Client: The target is a HEPN domain-containing protein from Candidatus Woesearchaeota: MKLKELFEKRLLRKIPKDLDKSKKSLEISKKYLNDCKKLIIIPGFNLVILSAYTSMFHAARALLYKDGIQEKSHYAVFVYLKDKYANDIGNELLFEFNNAREQRHDGLYGLESEFNEDDAKHIVNIAESFYKKINEILK

The starting minibinder is: ELDKKFDKKAREVKVAARKAVISFIKGNEEEARYYQKRIVTKLMKLEDIADDNPDYPDYDKFEERIEKLMQKFIKLLLELLESLKK

Structure prediction before any mutation:
């Protein structure tokens, strides 16, 4: 689904730009990033995946607040960043952001998916890179 | 009503969270893994309710409530882990 269609379906909406909420959202992102690093010692790793993705989501929301965009779906956030920030964030990190969104959702479909420690370490590294890149953009 | 459906699912998250904490205290690692997965599953079902209703007037409140539930559970587990290191 393309960016124009997401606005037409009101899954992305224009709101007043809000730099204060942008800054607060980035602070929340950093908090989840720190939490996921601590959670990695808990066997199961489902919370690591959730916390790492949530960190990335709030970093992305920091950009949306700066631009005056309100999201009504997690997928719409990914599409917005891919359209507006691909050159700044990079296609690899954006692919990993969307992959993390799907991995988080896989927990919805039952007990067949088991995250291992390598999966958890990978997504934590992605979340840190994602945070750092967006923090640099917002300077 | 949509609020009542959301409230019911939110209570299920709290129940799963309590069971997960009890399992960690008991040292039952397999049970703790199971309830950890159930908490995430139930949080995602709450997210589905929000995602399916983007025009609902209180949509942002649903997302905020999901966030608060997640933060409370993560905080509780991190505090428990710190306590166990002592």
């Amino acid at each position: 689904m393309k960016l124009k269609e997401l606005f037409e379906k009101r899954l992305l909406r224009k709101i007043p730009k809000d730099l204060d909420k942008s800054k607060k959202s980035l602070e929340i992102s950093k908090k989840y990033l720190n939490d996921c690093k601590k959670l990695i010692i808990i066997p199961g790793f489902n919370l690591v995946i959730l916390s790492a993705y949530t960190s990335m989501f709030h970093a992305a929301r920091a950009l949306l607040y700066k631009d005056g965009i309100q999201e009504k779906s997690h997928y719409a956030v990914f599409v917005y960043l891919k359209d507006k920030y691909a050159n700044d964030i990079g296609n690899e990190l954006l692919f990993e952001f969307n992959n993390a969104r799907e991995q988080r959702h896989d927990g919805l479909y039952g007990l067949e998916s088991e995250f291992n420690e390598d999966d958890a370490k990978h997504i934590v590294n992605i979340a840190e890179s994602f945070y750092k890149k967006i923090n640099e953009i917002l300077k | 009503e949509l609020d009542k459906k959301f409230d019911k699912k939110a209570r299920e998250v709290k129940v799963a969270a309590r069971k997960a904490v009890i399992s960690f205290i008991k040292g039952n690692e397999e049970e703790a893994r199971y309830y950890q997965k159930r908490i995430v599953t139930k949080l995602m079902k709450l997210e589905d309710i929000a995602d399916d209703n983007p025009d609902y007037p209180d949509y942002d409140k649903f997302e905020e409530r999901i966030e608060k539930l997640m933060q409370k559970f993560i905080k509780l587990l991190l505090e428990l882990l710190e306590s166990l290191k002592k």

Consultant: All the structures and binding outcomes here are computational predictions, and none has been measured.

Client: What does E63D/E67Q/L77A do to the binder?

Consultant: Predicted binding is reduced. Asp63 gains a salt bridge to target Arg61, and Gln67 keeps the hydrogen bonds to target Tyr32 and His58, but Ala77 loses leucine's contact with target Ile42. Lost hydrophobic surface or charge may outweigh the new bridge.

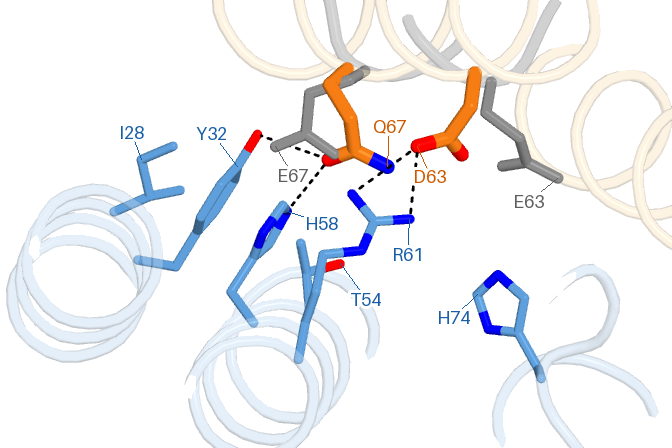
E67Q/E63D near target Tyr32, His58 and Arg61, with old side chains gray, new ones orange and target residues blue. Only one of the repeated predictions is pictured each time, with dashes for its possible hydrogen bonds; the text follows the consensus of the predictions, so the two can differ.

Client: And E29D/R33K?

Consultant: Predicted binding is essentially unchanged, so the start remains the incumbent. Both positions, on the binder's second helix, keep their charge and still rest against target Pro43.

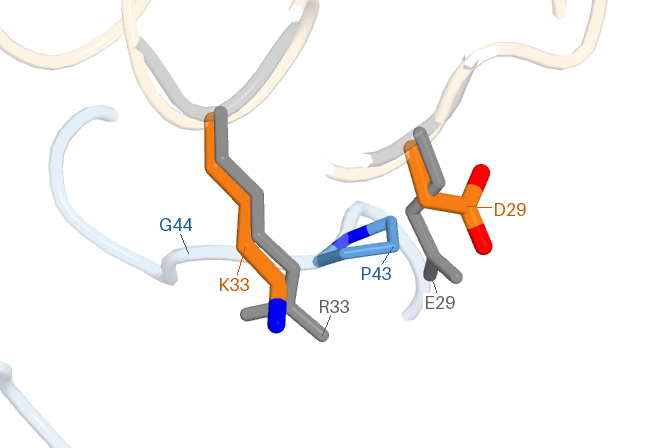
R33K/E29D beside target Pro43 and Gly44.

Client: What about R33K alone?

Consultant: It is predicted to be tolerated, but is not adopted. Lysine meets target Pro43 as arginine does, suggesting that the guanidinium group is dispensable.

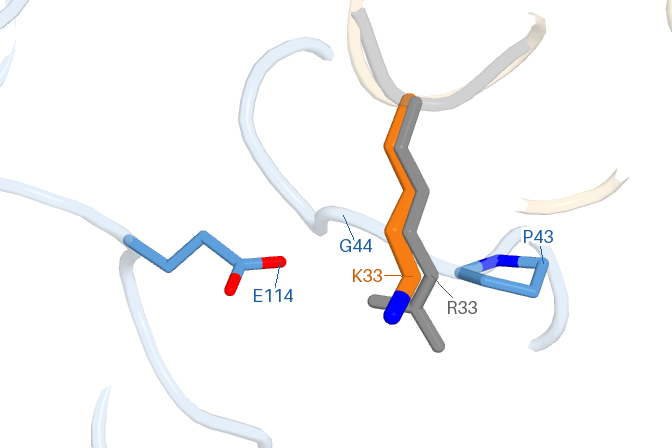
R33K with target Pro43, Gly44 and Glu114.

Client: How does E67V fare?

Consultant: Computed binding goes down. On the binder's third helix, valine still touches target Tyr32 but cannot make glutamate's hydrogen bonds to that residue and His58. Binder Pro54 and Tyr59 also lose hydrogen bonds to the target backbone. This single mutation suggests that Glu67 helps hold the binder in position.

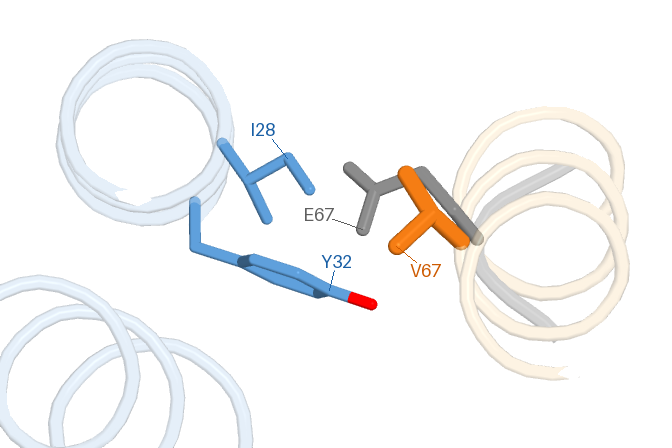
E67V near target Ile28 and Tyr32, with the old binder laid onto the new pose.

Client: What happens with A10V/M44V?

Consultant: Predicted affinity holds about level, and the incumbent stays. Binder position 10 has no lasting target contact either way. Val44 retains methionine's contact with target Arg104 and trades Leu108 for His105, so a long side chain seems unnecessary.

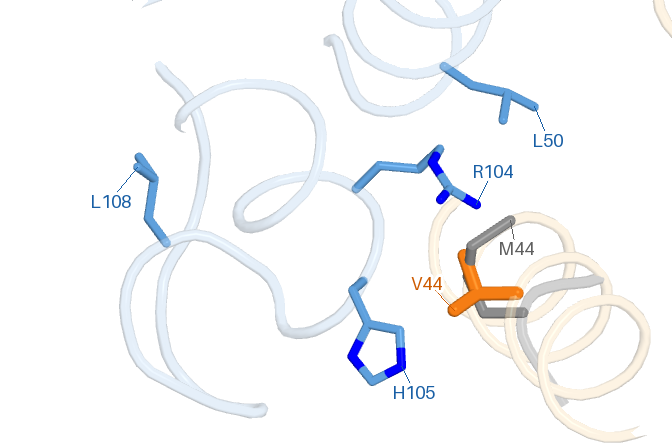
M44V among target Arg104, His105 and Leu108.

Client: And T41L/M70N/Q71L?

Consultant: This variant is predicted to destabilize the complex greatly. Binder position 41 remains peripheral. Asn70 touches target Tyr32 but gives up methionine's contacts with target Leu50 and Thr54, while Leu71 loses glutamine's hydrogen bond to Tyr32. Short, polar asparagine may fill the site poorly, though its effect is not isolated.

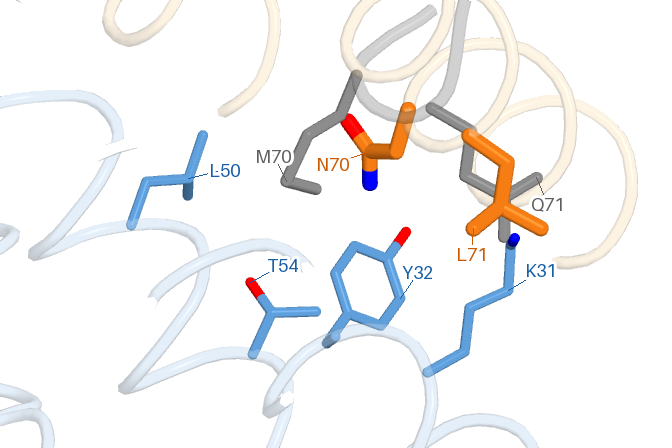
M70N/Q71L near target Tyr32, Leu50 and Thr54.

Client: What comes of R33Y/E47K/I74M?

Consultant: Predicted affinity decreases sharply. The binder cannot be placed reliably, so there are no new contacts to explain why. In the incumbent, Arg33 meets target Pro43, Glu47 hydrogen-bonds to target His74, and Ile74 lies against target Tyr32, Asp35 and Leu39. The charge reversal is one possible cause.

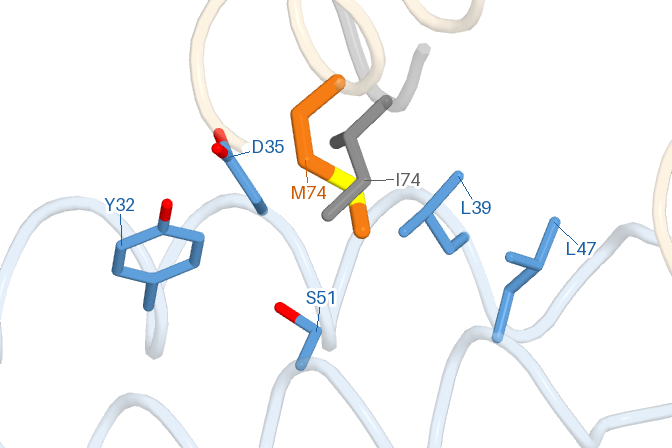
I74M with target Tyr32, Asp35 and Leu39.

Client: How about E67T/L78A?

Consultant: Computed binding goes down steeply. Thr67 loses the hydrogen bonds to target Tyr32 and His58 and only grazes the surface. Ala78 no longer reaches target Asp35, Lys38 and Leu39. Both shorter side chains probably loosen the binder's third helix from the target.

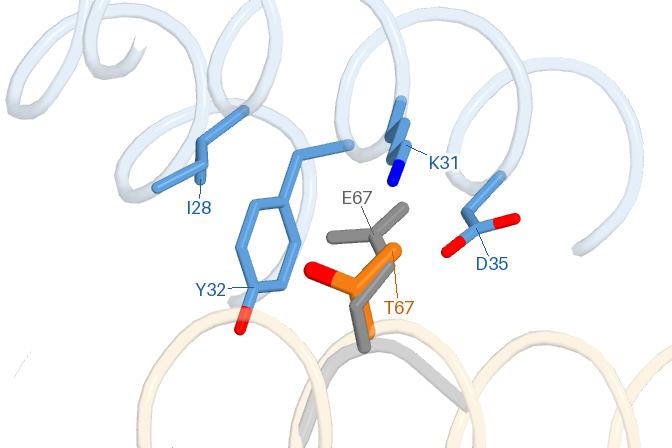
E67T near target Ile28, Lys31 and Tyr32, with the old binder laid onto the new pose.

Client: What does M44V/M70H do?

Consultant: It is predicted to be advantageous and becomes the incumbent. His70 keeps methionine's contacts with target Leu50 and Thr54, adds Tyr32 and hydrogen-bonds to Ser51. Val44 touches target His105 in place of Arg104 and Leu108. A ring with polar nitrogens plausibly suits the mix of hydrophobic and hydroxyl groups around His70. The neutral result for A10V/M44V also points toward histidine, although M70H is not tested alone.

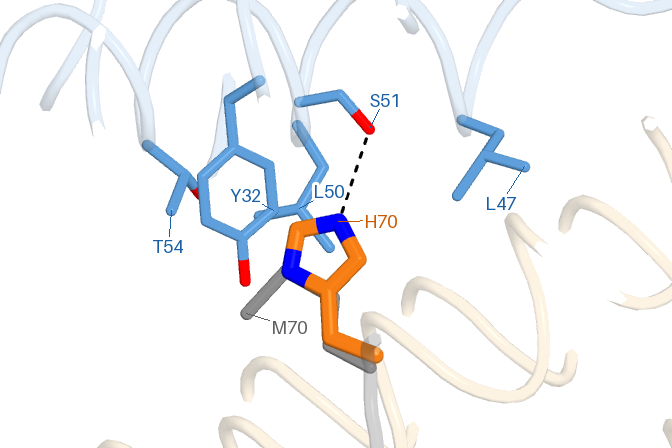
M70H among target Tyr32, Leu50, Ser51 and Thr54.

Client: From there, what about R33W/V40Y/P54E?

Consultant: Predicted binding is greatly reduced. Trp33 keeps arginine's contacts. Tyr40 hydrogen-bonds to the backbone of target Arg104 but loses valine's contact with target Leu47, and Glu54 loses the binder loop's backbone bond to target Arg13. Binder Gln36 also releases its bonds to target Gly44 and Asn46. Tyrosine's bulk may displace the helix, or the loop may need proline's rigidity.

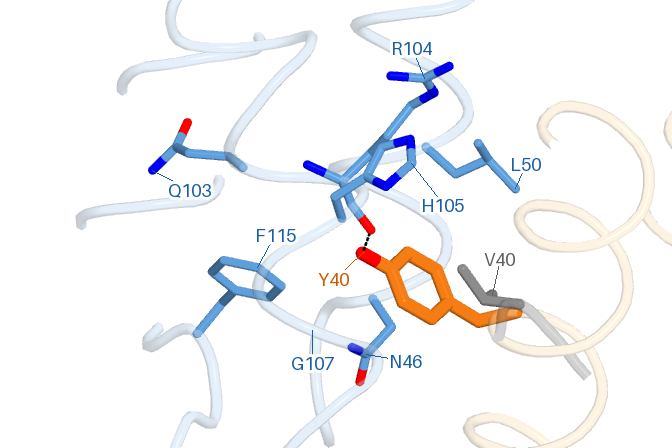
V40Y near target Asn46, Leu50, Arg104 and Gly107.

Client: And A32I?

Consultant: Predicted affinity increases, and the mutation is carried forward. Alanine makes no persistent contact, whereas isoleucine brushes target Ile42 and Pro43. Phe24, on the binder's first helix, now meets Ile42 too. The extra bulk may complete a small hydrophobic cluster around this target loop.

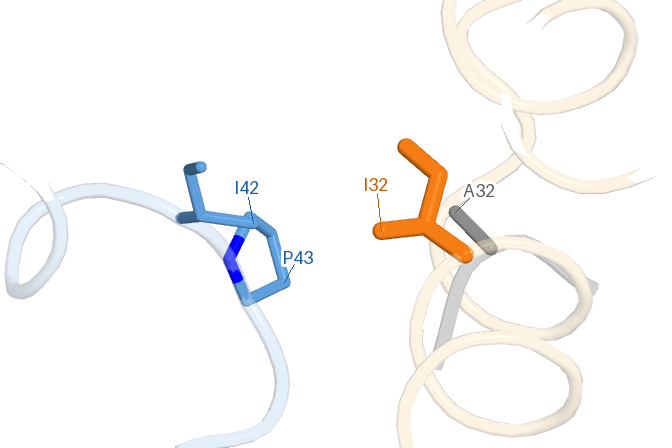
A32I beside target Ile42 and Pro43.

Client: What is the effect of F24L/H70F/I74V?

Consultant: It is predicted to destabilize the complex. Leu24 loses contact with target Ile42. Phe70 has the same neighbors as histidine but cannot hydrogen-bond to target Ser51. Val74 keeps target Asp35 and Leu39 while losing Tyr32 and Leu47. Any of these losses could contribute.

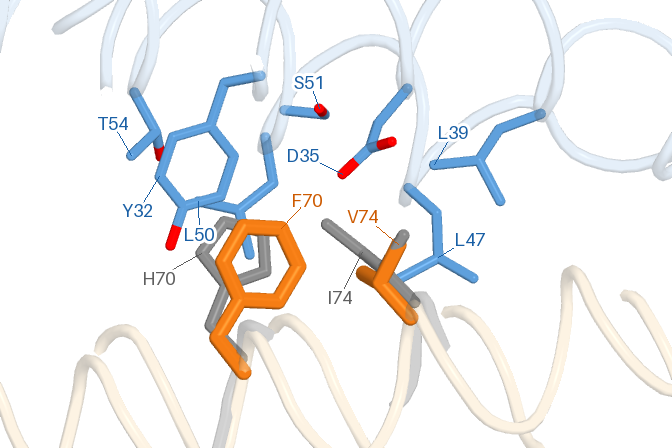
H70F/I74V with target Tyr32, Asp35, Leu39 and Ser51.

Client: And Y59F/F73I/I74V?

Consultant: Computed binding goes up, making this the incumbent. Phe59 lies against target Lys72 as tyrosine does, Ile73 loses phenylalanine's contact with target Leu47, and Val74 again keeps only target Asp35 and Leu39. Binder Gln36 shifts a hydrogen bond from the backbone of target Gly44 to Phe45, but it does so in the previous variant too. The contacts do not explain the gain.

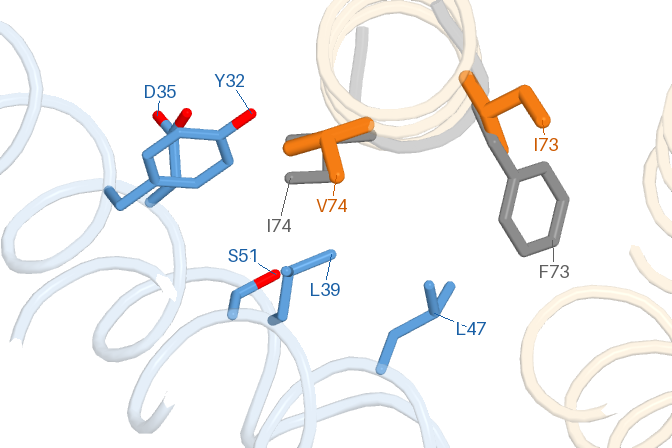
I74V/F73I near target Asp35, Leu39 and Leu47.

Client: How does R38I/D48N/E63I compare?

Consultant: Predicted binding is reduced. Ile38 gains contact with target Leu111, and binder position 63 remains unengaged. Asp48 rests against target His105 and hydrogen-bonds to it, whereas Asn48 bonds to its backbone, and binder Val44 loses touch with it. A poorer fit around His105 may be responsible, though every mutation here also removes a charge.

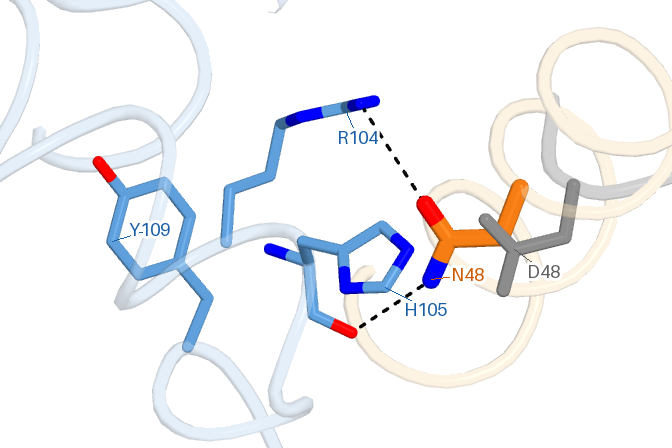
D48N beside target Arg104, His105 and Tyr109.

Client: What about E29D by itself?

Consultant: Predicted binding is about unchanged, and the incumbent keeps Glu29. The shorter aspartate still reaches target Pro43, so either acid appears to serve.

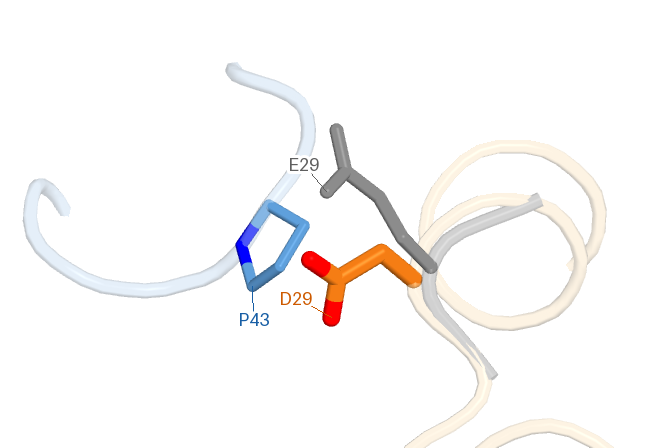
E29D next to target Pro43.

Client: And V44I/P54K/D55E?

Consultant: Predicted affinity decreases. Ile44 exchanges target His105 for Arg104. Lys54 forms a salt bridge with target Glu71, but loses proline's backbone bond to target Arg13 and approaches the like-charged Arg61. Glu55 pairs with target Lys72 instead of Arg10 and Arg13, while binder Asp60 loses its own bridge to Lys72. The loop's new pairings may not repay those it gives up.

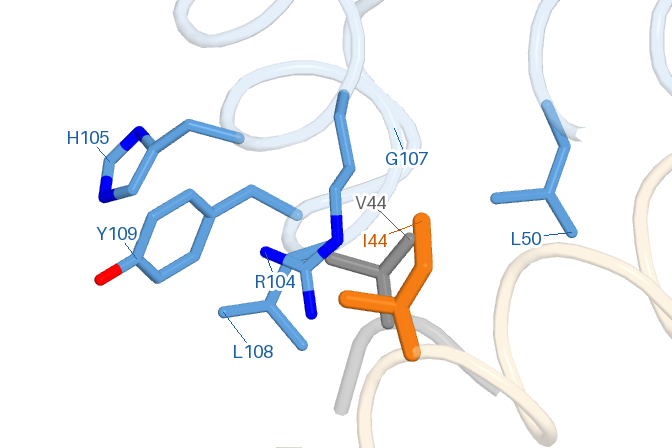
V44I among target Arg104, His105 and Leu108.

Client: Which design is best overall?

Consultant: The incumbent carrying A32I/M44V/Y59F/M70H/F73I/I74V. Its predicted binding is greatly improved over the start, and its interface is modelled with confidence.

Its sequence is: ELDKKFDKKAREVKVAARKAVISFIKGNEEEIRYYQKRIVTKLVKLEDIADDNPDYPDFDKFEERIEKLHQKIVKLLLELLESLKK

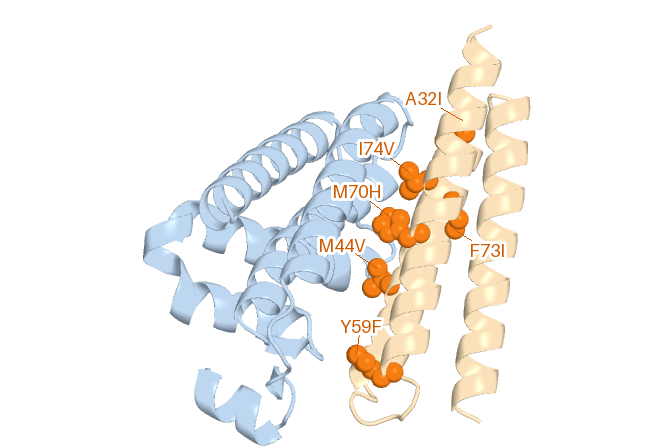
The final complex, with the target pale blue, the binder pale orange and side chains that differ from the start as orange spheres.

Client: So what does this target want from a binder?

Consultant: The predictions favor hydrophobic contact combined with well-placed hydrogen bonds. On the binder's third helix, that means Glu67 bonding to target Tyr32 and His58, a polar ring at position 70 reaching target Ser51, and aliphatic Val74, Leu78 and Leu81 covering the target from Asp35 to Ile42.

They also favor hydrophobic binder residues at 24 and 32 near target Ile42, Gln36 bonding to the target backbone around Asn46, compact valines at 40 and 44, and acids at 47 and 48 facing target Arg104 and His105. Binder Pro54, Asp55 and Asp60 engage the target's basic patch of Arg10, Arg13 and Lys72. Conservative swaps at binder positions 29 and 33 are predicted to be tolerated.

The clearest mutation to avoid is E67V. The predictions also disfavor binders with a bulky residue at 40, lysine at 47, a charged replacement for Pro54, asparagine or phenylalanine at 70, or alanine at 77 or 78, though those warnings all rest on combined mutations.